Biochemist: The target is a DKNYY family protein from Pontibacter: MKCNSRLSLSLLLLLQCVLFSCQREEDLSPKEELIPLQVGNQWTYQVINYMHSGEALDTSLYRRAVLRDTIIYNSRWYILNDGYIVQNSNEGYVYYNRGGQVALILYQNADYGSIGYTYQYPGYLLYVLTTRINTLAPIENAYYSFMGYTFEIENQYTTPNSPTVSSFQKDYVSPDVGLVRSDLFYGDTGRLMRRYELVNYRLN

The starting nanobody, numbered sequentially along its chain, is: QVQLQESGGGLVQPGGSLRLSCAASGSNLYIYVMGWYRQPPGKQREWVATIFDNGNTNYADSVKGRFAISRDNAKNTVYLQMNDLKPEDTAVYYCNAVLIIGESWGQGTQVTVSS

A model of the two together, with the target as the first chain:
Amino acid sequence: MKCNSRLSLSLLLLLQCVLFSCQREEDLSPKEELIPLQVGNQWTYQVINYMHSGEALDTSLYRRAVLRDTIIYNSRWYILNDGYIVQNSNEGYVYYNRGGQVALILYQNADYGSIGYTYQYPGYLLYVLTTRINTLAPIENAYYSFMGYTFEIENQYTTPNSPTVSSFQKDYVSPDVGLVRSDLFYGDTGRLMRRYELVNYRLN
Amino acid sequence: QVQLQESGGGLVQPGGSLRLSCAASGSNLYIYVMGWYRQPPGKQREWVATIFDNGNTNYADSVKGRFAISRDNAKNTVYLQMNDLKPEDTAVYYCNAVLIIGESWGQGTQVTVSS
């Protein structure tokens, strides 16, 4: 086997060689698919919103589903019911950005350190940093127990005359089921603002 | 895509006020920045105001002192209070939300400032 170095943009593995940094074919073992992406897969989350006091404000349901697949640049992608287009790549769970921006790795495979993205908007820069913060560990809630990973997503905002400000969220992801929990925090106090908790799912 | 729904537009006389609202739904991804843009008749869309999740704000020079942006993070809702409206404020106003995967836009609400 070896060094196949068909270095396509979506596939960047690899390969070649054999030359100097080319294609260290054992760069990666086969990568886990962090989110099961078969057409028809469905997840239901309870969404709990919290006041700054920590008291629960309300609850609702959020449903995610894989509606269909498609091919973009010779790679298979999946279309979710909210319109996002996603895939599991060797580098991780990726969102396709139709706006001409670089595709975003939301959850990285393996410990490649943190991945950062910079976006320029009128009057500020947004810097987004995604990090896998642990090895495989139990993720539990009232309904389920899975083995998975925790990802931290930090956002930093910089304006010309002000200090950088940050906020973050934590996502708990199991390759056996997908997203188990998502915790979003108030940007000013750091207290829990909203929790998505998996309460039902169906995988094909 | 996160869904954004604007409301509160309408017809108002010069010097009057309107309050626009925009509610976001449909994603577990955090909305870090929200804002308002507008598109005057026959012109390109232009930035109006921005609000960050910590409450800090920024405004285009043409609206400073007349417009105020605010948000309720728990409700994923942004507001634009528009005071002392002028005919040049006539435009379709668009809500914008910025997430880690890029930005999303609402469908727009018409504001018309005319006698």
């Amino acid at each position: 086997m070896k060094c196949n170095s068909r270095l396509s943009l979506s596939l960047l593995l690899l390969l070649q060689c054999v030359l100097f940094s080319c294609q260290r074919e054992e760069d990666l073992s086969p990568k886990e698919e962090l989110i099961p992406l078969q057409v028809g897969n469905q997840w239901t989350y309870q969404v709990i919103n919290y006041m700054h006091s920590g008291e629960a404000l309300d609850t609702s349901l959020y449903r995610r589903a894989v509606l269909r697949d498609t091919i973009i640049y010779n790679s298979r992608w999946y279309i979710l019911n909210d319109g996002y287009i996603v895939q599991n790549s060797n580098e991780g769970y990726v969102y396709y950005n139709r706006g001409g921006q670089v595709a975003l790795i939301l959850y990285q495979n393996a410990d490649y350190g943190s991945i950062g993205y910079t976006y320029q908007y009128p009057g500020y820069l947004l810097y987004v940093l995604t990090t896998r913060i642990n090895t495989l560990a139990p993720i539990e809630n009232a309904y389920y127990s899975f083995m998975g990973y925790t990802f931290e997503i930090e956002n930093q905002y910089t304006t010309p005359n002000s200090p950088t400000v940050s906020s973050f969220q934590k996502d708990y992801v199991s390759p056996d089921v997908g997203l188990v929990r998502s915790d979003l925090f108030y940007g000013d106090t750091g207290r829990l603002m909203r929790r998505y908790e998996l309460v039902n799912y169906r995988l094909n | 895509q996160v869904q954004l729904q604007e409301s509160g537009g309408g017809l108002v006389q010069p010097g009057g006020s309107l309050r626009l609202s925009c509610a976001a739904s449909g994603s577990n991804l955090y909305i870090y920045v929200m804002g308002w843009y507008r598109q005057p008749p026959g012109k390109q869309r232009e930035w109006v105001a921005t609000i960050f999740d910590n409450g800090n704000t920024n405004y285009a020079d043409s609206v400073k002192g007349r417009f105020a942006i605010s948000r309720d993070n728990a409700k994923n809702t942004v507001y634009l209070q528009m005071n002392d409206l002028k005919p040049e404020d006539t435009a379709v106003y668009y809500c914008n939300a910025v997430l880690i995967i890029g930005e999303s836009w609402g469908q727009g609400t018409q504001v018309t400032v005319s006698s």

Structural biologist: All the structures and outcomes here are computer predictions, with no binding measured.

Biochemist: What does Y30→F + L99→Y + I101→V do to the nanobody?

Structural biologist: The modelled interaction gets stronger, making this the working design. In CDR1, F30 gives up tyrosine's hydrogen bond to the target's F185 backbone, keeps L184 and M193, and reaches R194 and Y196. In CDR3, Y99 rests against the target's Y84, which leucine only grazed, while V101 keeps isoleucine's partners. The binder also repositions, so no single mutation can take the credit.

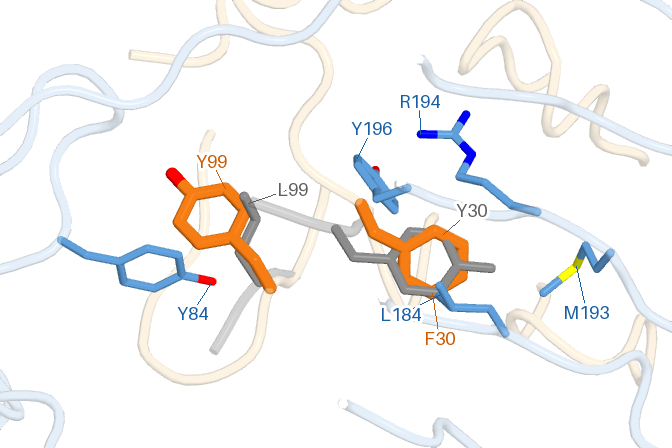
Y30→F and L99→Y near target Y84, L184, M193 and Y196, with the old binder overlaid on the new pose, old side chains gray, new ones orange and target residues blue. These views use one predicted model apiece and draw its polar contacts as dashes; a bond that most other predictions lack is treated as absent in the text.

Biochemist: What about N28→G + F30→Y + V98→P?

Structural biologist: By the model, it is far less likely to bind, and all three are dropped. Beforehand, N28 hydrogen-bonds to the target's S60, F30 lies against its L184 and M193, and V98 meets its Y121. The variant has no reliable placement, so its contacts can't be read. Glycine loosens a backbone and proline restricts it, but this trial cannot assign blame.

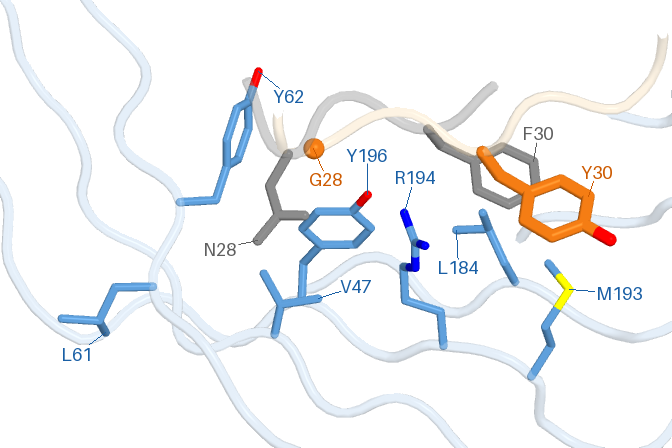
F30→Y and N28→G with target Y62, L184, M193 and Y196.

Biochemist: And N58→T, in CDR2?

Structural biologist: That strengthens the modelled interaction and is kept. Asparagine touches the target's T159 and hydrogen-bonds to its G123 backbone; threonine retains only the T159 contact. Threonine's preference for extended strands might help, but the contacts don't explain the gain.

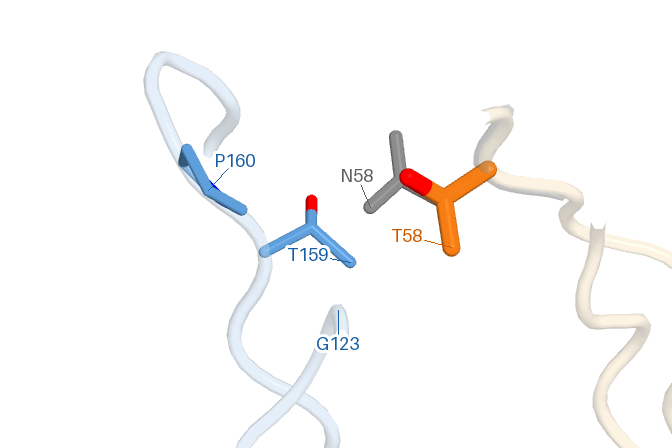
N58→T with target G123, T159 and P160.

Biochemist: How does T50→A fare?

Structural biologist: It is more likely to bind, by the model, and joins the working design. This CDR2 position sits against the target's Y124 before and after, and the binder's N54 gains contact with target S166. I infer that a methyl group is enough beside that ring, and spares the cost of burying a hydroxyl.

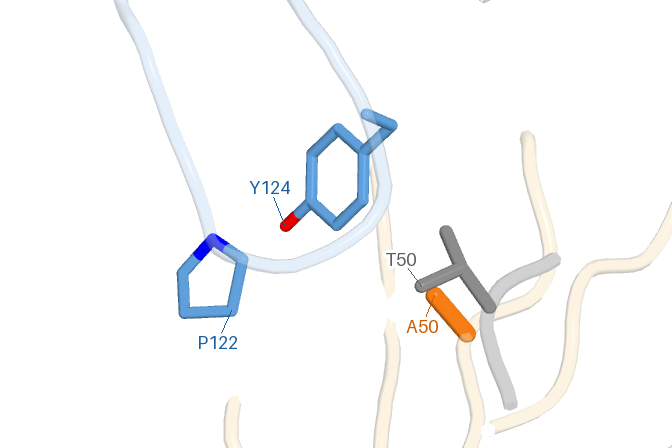
T50→A with target P122 and Y124.

Biochemist: What happens with D53→E + G102→R?

Structural biologist: The modelled interaction gets much weaker, so neither stays. D53, in CDR2, hydrogen-bonds to the target's S166 and S167, whereas the longer glutamate only brushes that area. In CDR3, arginine reaches the target's D82 backbone, G83 and Y84, where glycine had no consistent partner. The binder moves, and either mutation could be responsible.

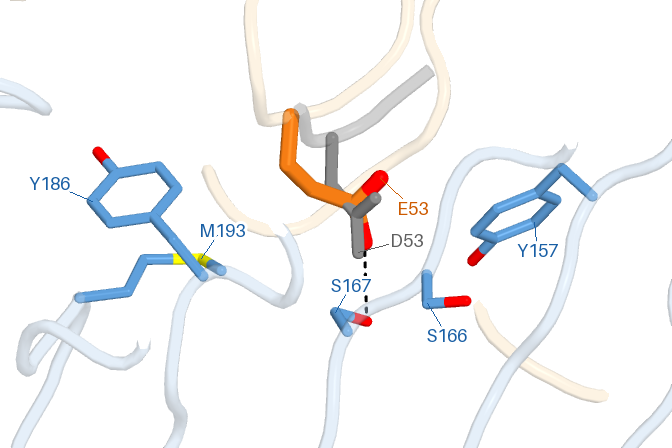
D53→E with target S166, S167, Y186 and M193.

Biochemist: And V33→Y + D53→Y?

Structural biologist: Predicted binding is again much weaker, and the pair is discarded. In CDR1, Y33 keeps valine's contact with the target's Y124 but loses L126. Y53 spreads across the target's V165 to S167, Y186 and M193. Meanwhile the binder settles differently, with its A50 leaving target Y124. The added bulk may disturb the fit despite the new contacts.

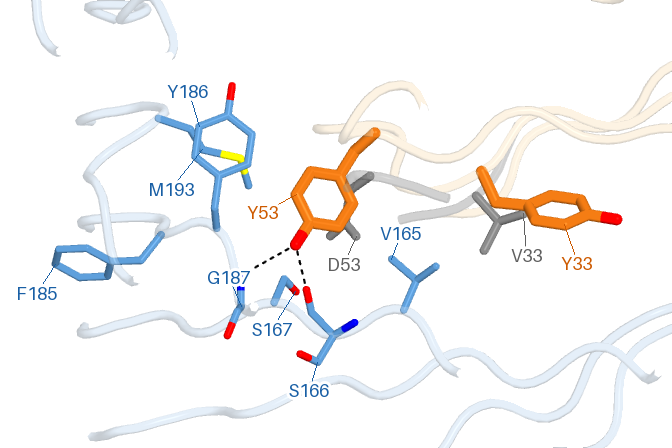
D53→Y and V33→Y with target V165, S166, S167, Y186 and M193.

Biochemist: What does F30→Y + V33→I give?

Structural biologist: The modelled interaction is about the same, so the working design stands. Y30 keeps the target's L184 and M193 and adds R194. I33 stays on the target's Y124 while exchanging L126 for Y157. Together, these conservative changes seem to be tolerated.

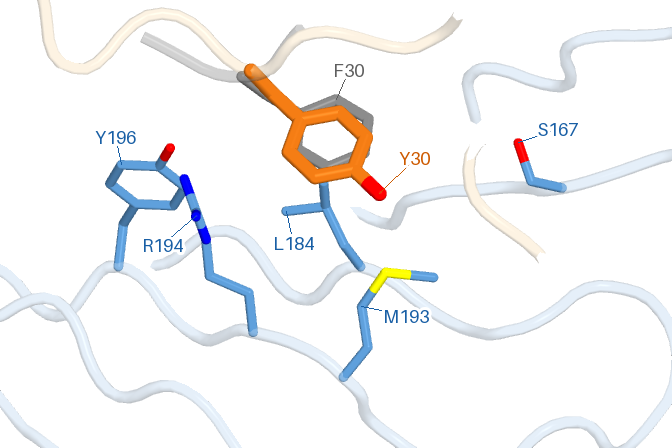
F30→Y with target L184, M193, R194 and Y196.

Biochemist: What about D53→T alone?

Structural biologist: The model makes it far less likely to bind, and aspartate stays. Threonine loses the hydrogen bonds to the target's S166 and S167 and merely skims V165. The binder shifts, and its Y32 loses target N155. A side chain branched so close to the backbone may fit this loop poorly.

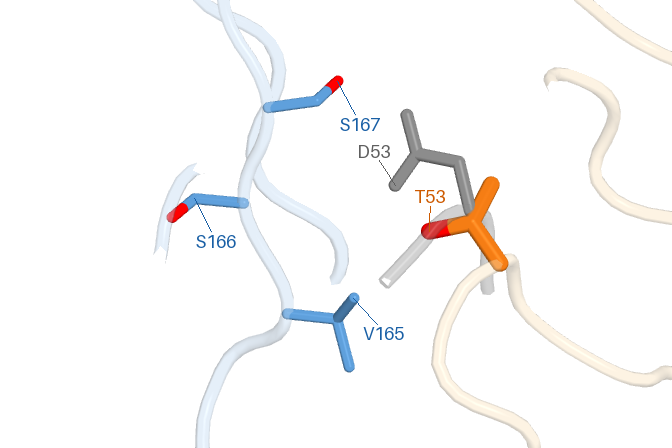
D53→T with target V165, S166 and S167.

Biochemist: And N28→G by itself?

Structural biologist: Predicted binding is essentially unchanged, and it isn't adopted. Glycine loses asparagine's contacts with the target's S60 and Y62 but keeps a backbone hydrogen bond to Y196, so the side chain looks dispensable. With F30→Y also tolerated in another pairing, suspicion for the earlier triple falls on V98→P, though that mutation isn't isolated.

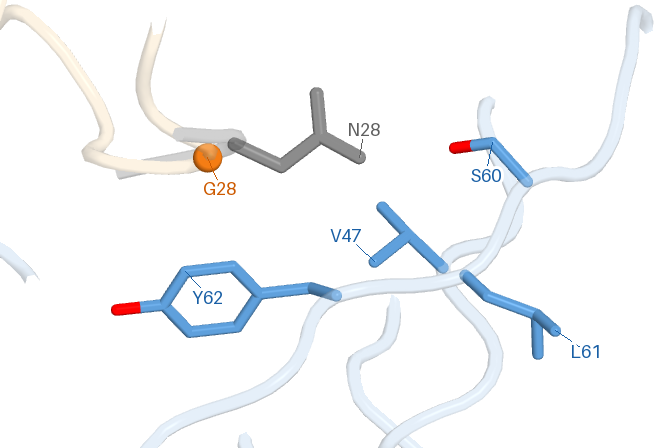
N28→G with target V47, S60, L61 and Y62.

Biochemist: How does Y32→Q + F52→P turn out?

Structural biologist: The modelled interaction weakens, so both are dropped. In CDR1, Y32 rests against the target's N155; glutamine adds a hydrogen bond there and reaches L126 and Y157. In CDR2, F52 spans the target's Y124 and Y157, while proline meets only Y157. Losing that aromatic bridge might outweigh glutamine's gains, but the effects aren't separated.

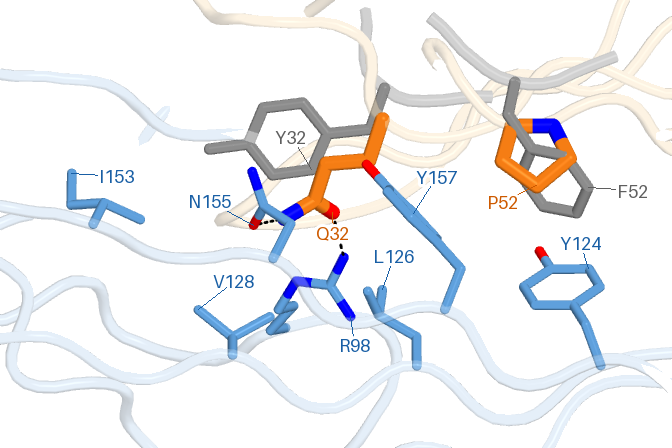
Y32→Q and F52→P with target Y124, L126, N155 and Y157.

Biochemist: Then what does F52→V do?

Structural biologist: It is much less likely to bind, by the model, so phenylalanine remains. Valine touches the target's Y157 and V165 but, like proline, misses Y124. The binder's V33 and A50 lose that tyrosine too. This suggests that the F52 ring holds together a whole cluster around the target's Y124.

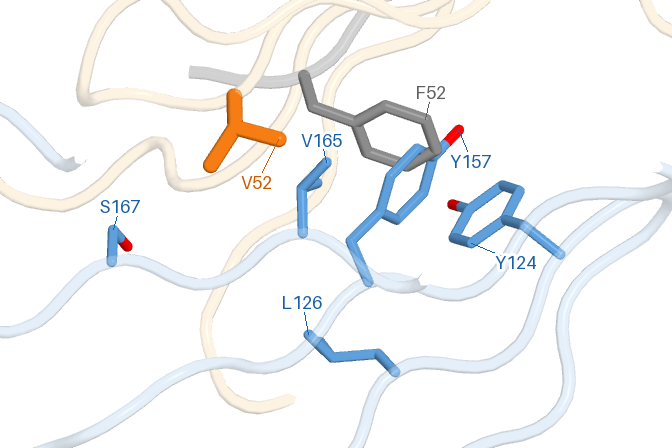
F52→V with target Y124, Y157 and V165.

Biochemist: What about Y32→K + D53→L?

Structural biologist: The modelled interaction holds roughly level, and the working design stays as it is. K32 hydrogen-bonds to the target's N155 and extends its contact to L126 and V128. L53 replaces aspartate's hydrogen bonds with close contact to the target's S167 and L184. Those bonds are evidently replaceable in this pairing, although one mutation may be compensating for the other.

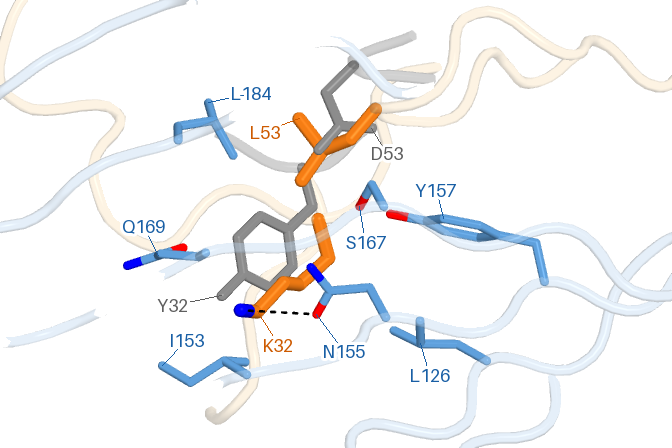
Y32→K and D53→L with target L126, N155, S167 and L184.

Biochemist: And G26→N + V101→A?

Structural biologist: The modelled interaction becomes stronger, and both are carried forward. In CDR1, N26 lightly brushes the target's Y62 and D82, where glycine had no lasting contact. A101 keeps the target's Y95 and N97 but lets go of Y84 and L104. Elsewhere, the binder's S27 gains a backbone hydrogen bond to target R194, and its Y32 reaches target V128. The loops may settle better, though I can't say which mutation helps.

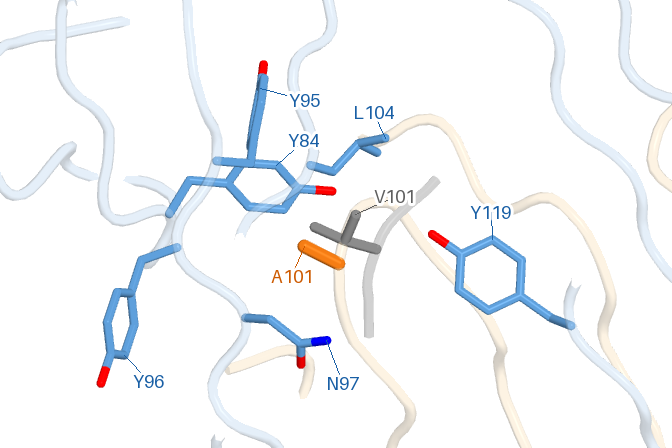
V101→A with target Y84, Y95, N97 and L104.

Biochemist: What does V98→T do in CDR3?

Structural biologist: It lowers the modelled likelihood of binding and is rejected. Valine sits against the target's Y121, while threonine makes only glancing contact with Y121, Y124 and L126. The two side chains are similar in shape, so the likely problem is putting a hydroxyl where this nonpolar patch favors a methyl.

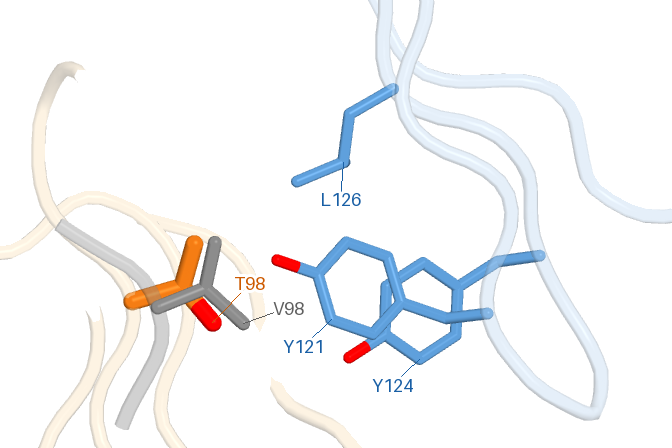
V98→T with target Y121, Y124 and L126.

Biochemist: And D53→S?

Structural biologist: The modelled interaction is weaker, so D53 is retained. In the current working design, aspartate hydrogen-bonds to the target's Y157 and S167 and also lies against Y157. Serine keeps the bonds but loses that close fit, and the binder's N54 loses its bond to the target's S166 backbone. Hydrogen bonding alone seems insufficient here.

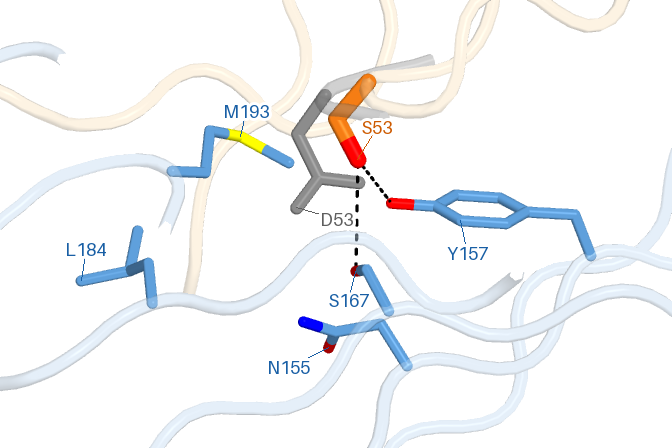
D53→S with target N155, Y157 and S167.

Biochemist: What happens with Y99→D?

Structural biologist: By the model, it is about as likely to bind, and Y99 stays. Aspartate keeps tyrosine's contact with the target's Y84, adds a hydrogen bond to it and forms a salt bridge with the target's R98. However, the binder's S27 and N28 lose hydrogen bonds. Those losses, or the cost of stripping water from a charge, may cancel the gain.

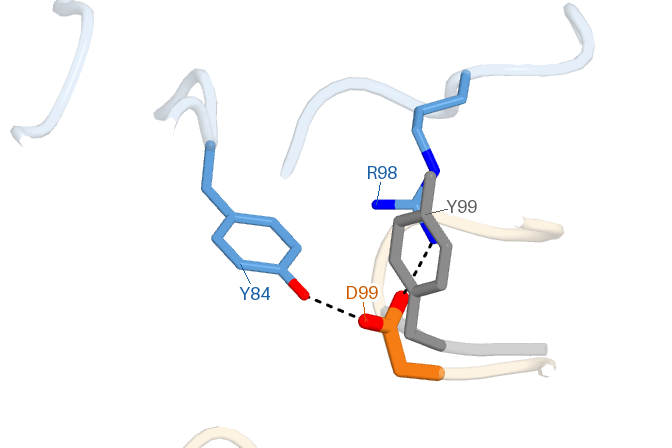
Y99→D with target Y84 and R98.

Biochemist: How about S27→N + D53→E?

Structural biologist: Predicted binding gets weaker, and neither is kept. The backbone hydrogen bond from CDR1 position 27 switches from the target's R194 to Y62. E53 bonds to the target's Y157 and S167 and adds N155, but no longer lies against Y157. That echoes serine, though S27→N could also contribute.

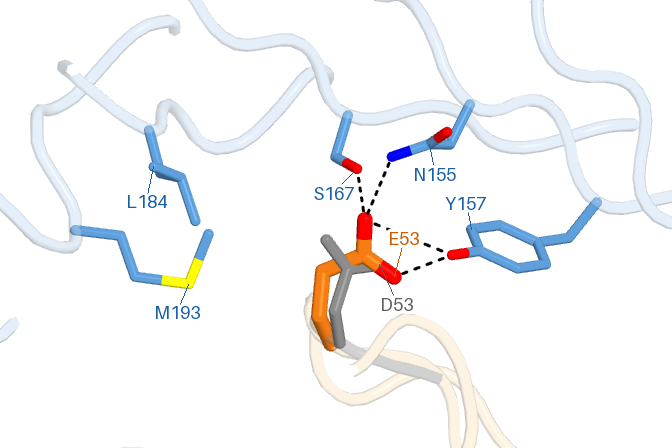
D53→E with target N155, Y157 and S167.

Biochemist: Which design comes out best overall?

Structural biologist: The one carrying G26→N + Y30→F + T50→A + N58→T + L99→Y + I101→A. Its modelled interaction is much stronger than the starting nanobody's, and its interface is predicted with confidence: QVQLQESGGGLVQPGGSLRLSCAASNSNLFIYVMGWYRQPPGKQREWVAAIFDNGNTTYADSVKGRFAISRDNAKNTVYLQMNDLKPEDTAVYYCNAVYIAGESWGQGTQVTVSS

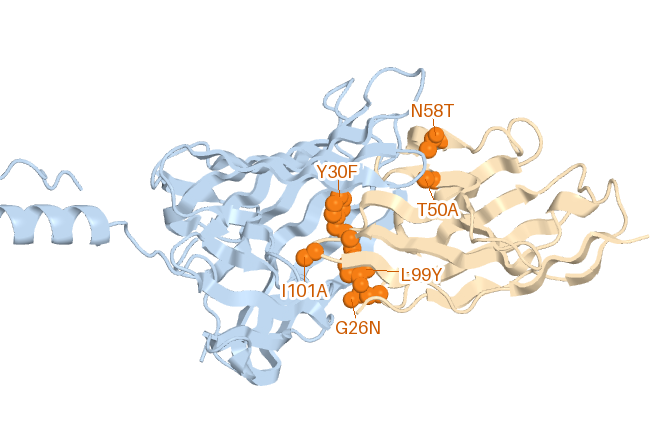
The whole final complex, with the target pale blue, the binder pale orange and side chains that differ from the start as orange spheres.

Biochemist: So what does this target want from a binder?

Structural biologist: The predictions favor nonpolar side chains against its tyrosine-rich strands. On the binder, that means aromatic F52 bridging the target's Y124 and Y157, small A50 and modest V33 beside Y124, and V98 against Y121. Threonine is preferred to asparagine at binder position 58, by the target's T159.

Aspartate is the best-supported choice at binder position 53, where it fits against the target's Y157 and hydrogen-bonds to Y157 and S167. Leucine matches it only in a trial that also has K32. The binder's F30 covers target L184, and its A101 is enough beside target Y95 and N97, though both arrive with other mutations. Binder positions 28 and 99 are more forgiving.

The predictions argue against shrinking the binder's F52, putting threonine at 98, or using threonine or serine at 53. Glutamate or tyrosine at 53, tyrosine at 33, arginine at 102 and proline at 98 appear only in unfavorable combinations, so they deserve caution. Extra hydrogen bonds or a salt bridge don't ensure a predicted gain, and preserving the fit around the target's tyrosines seems to matter more.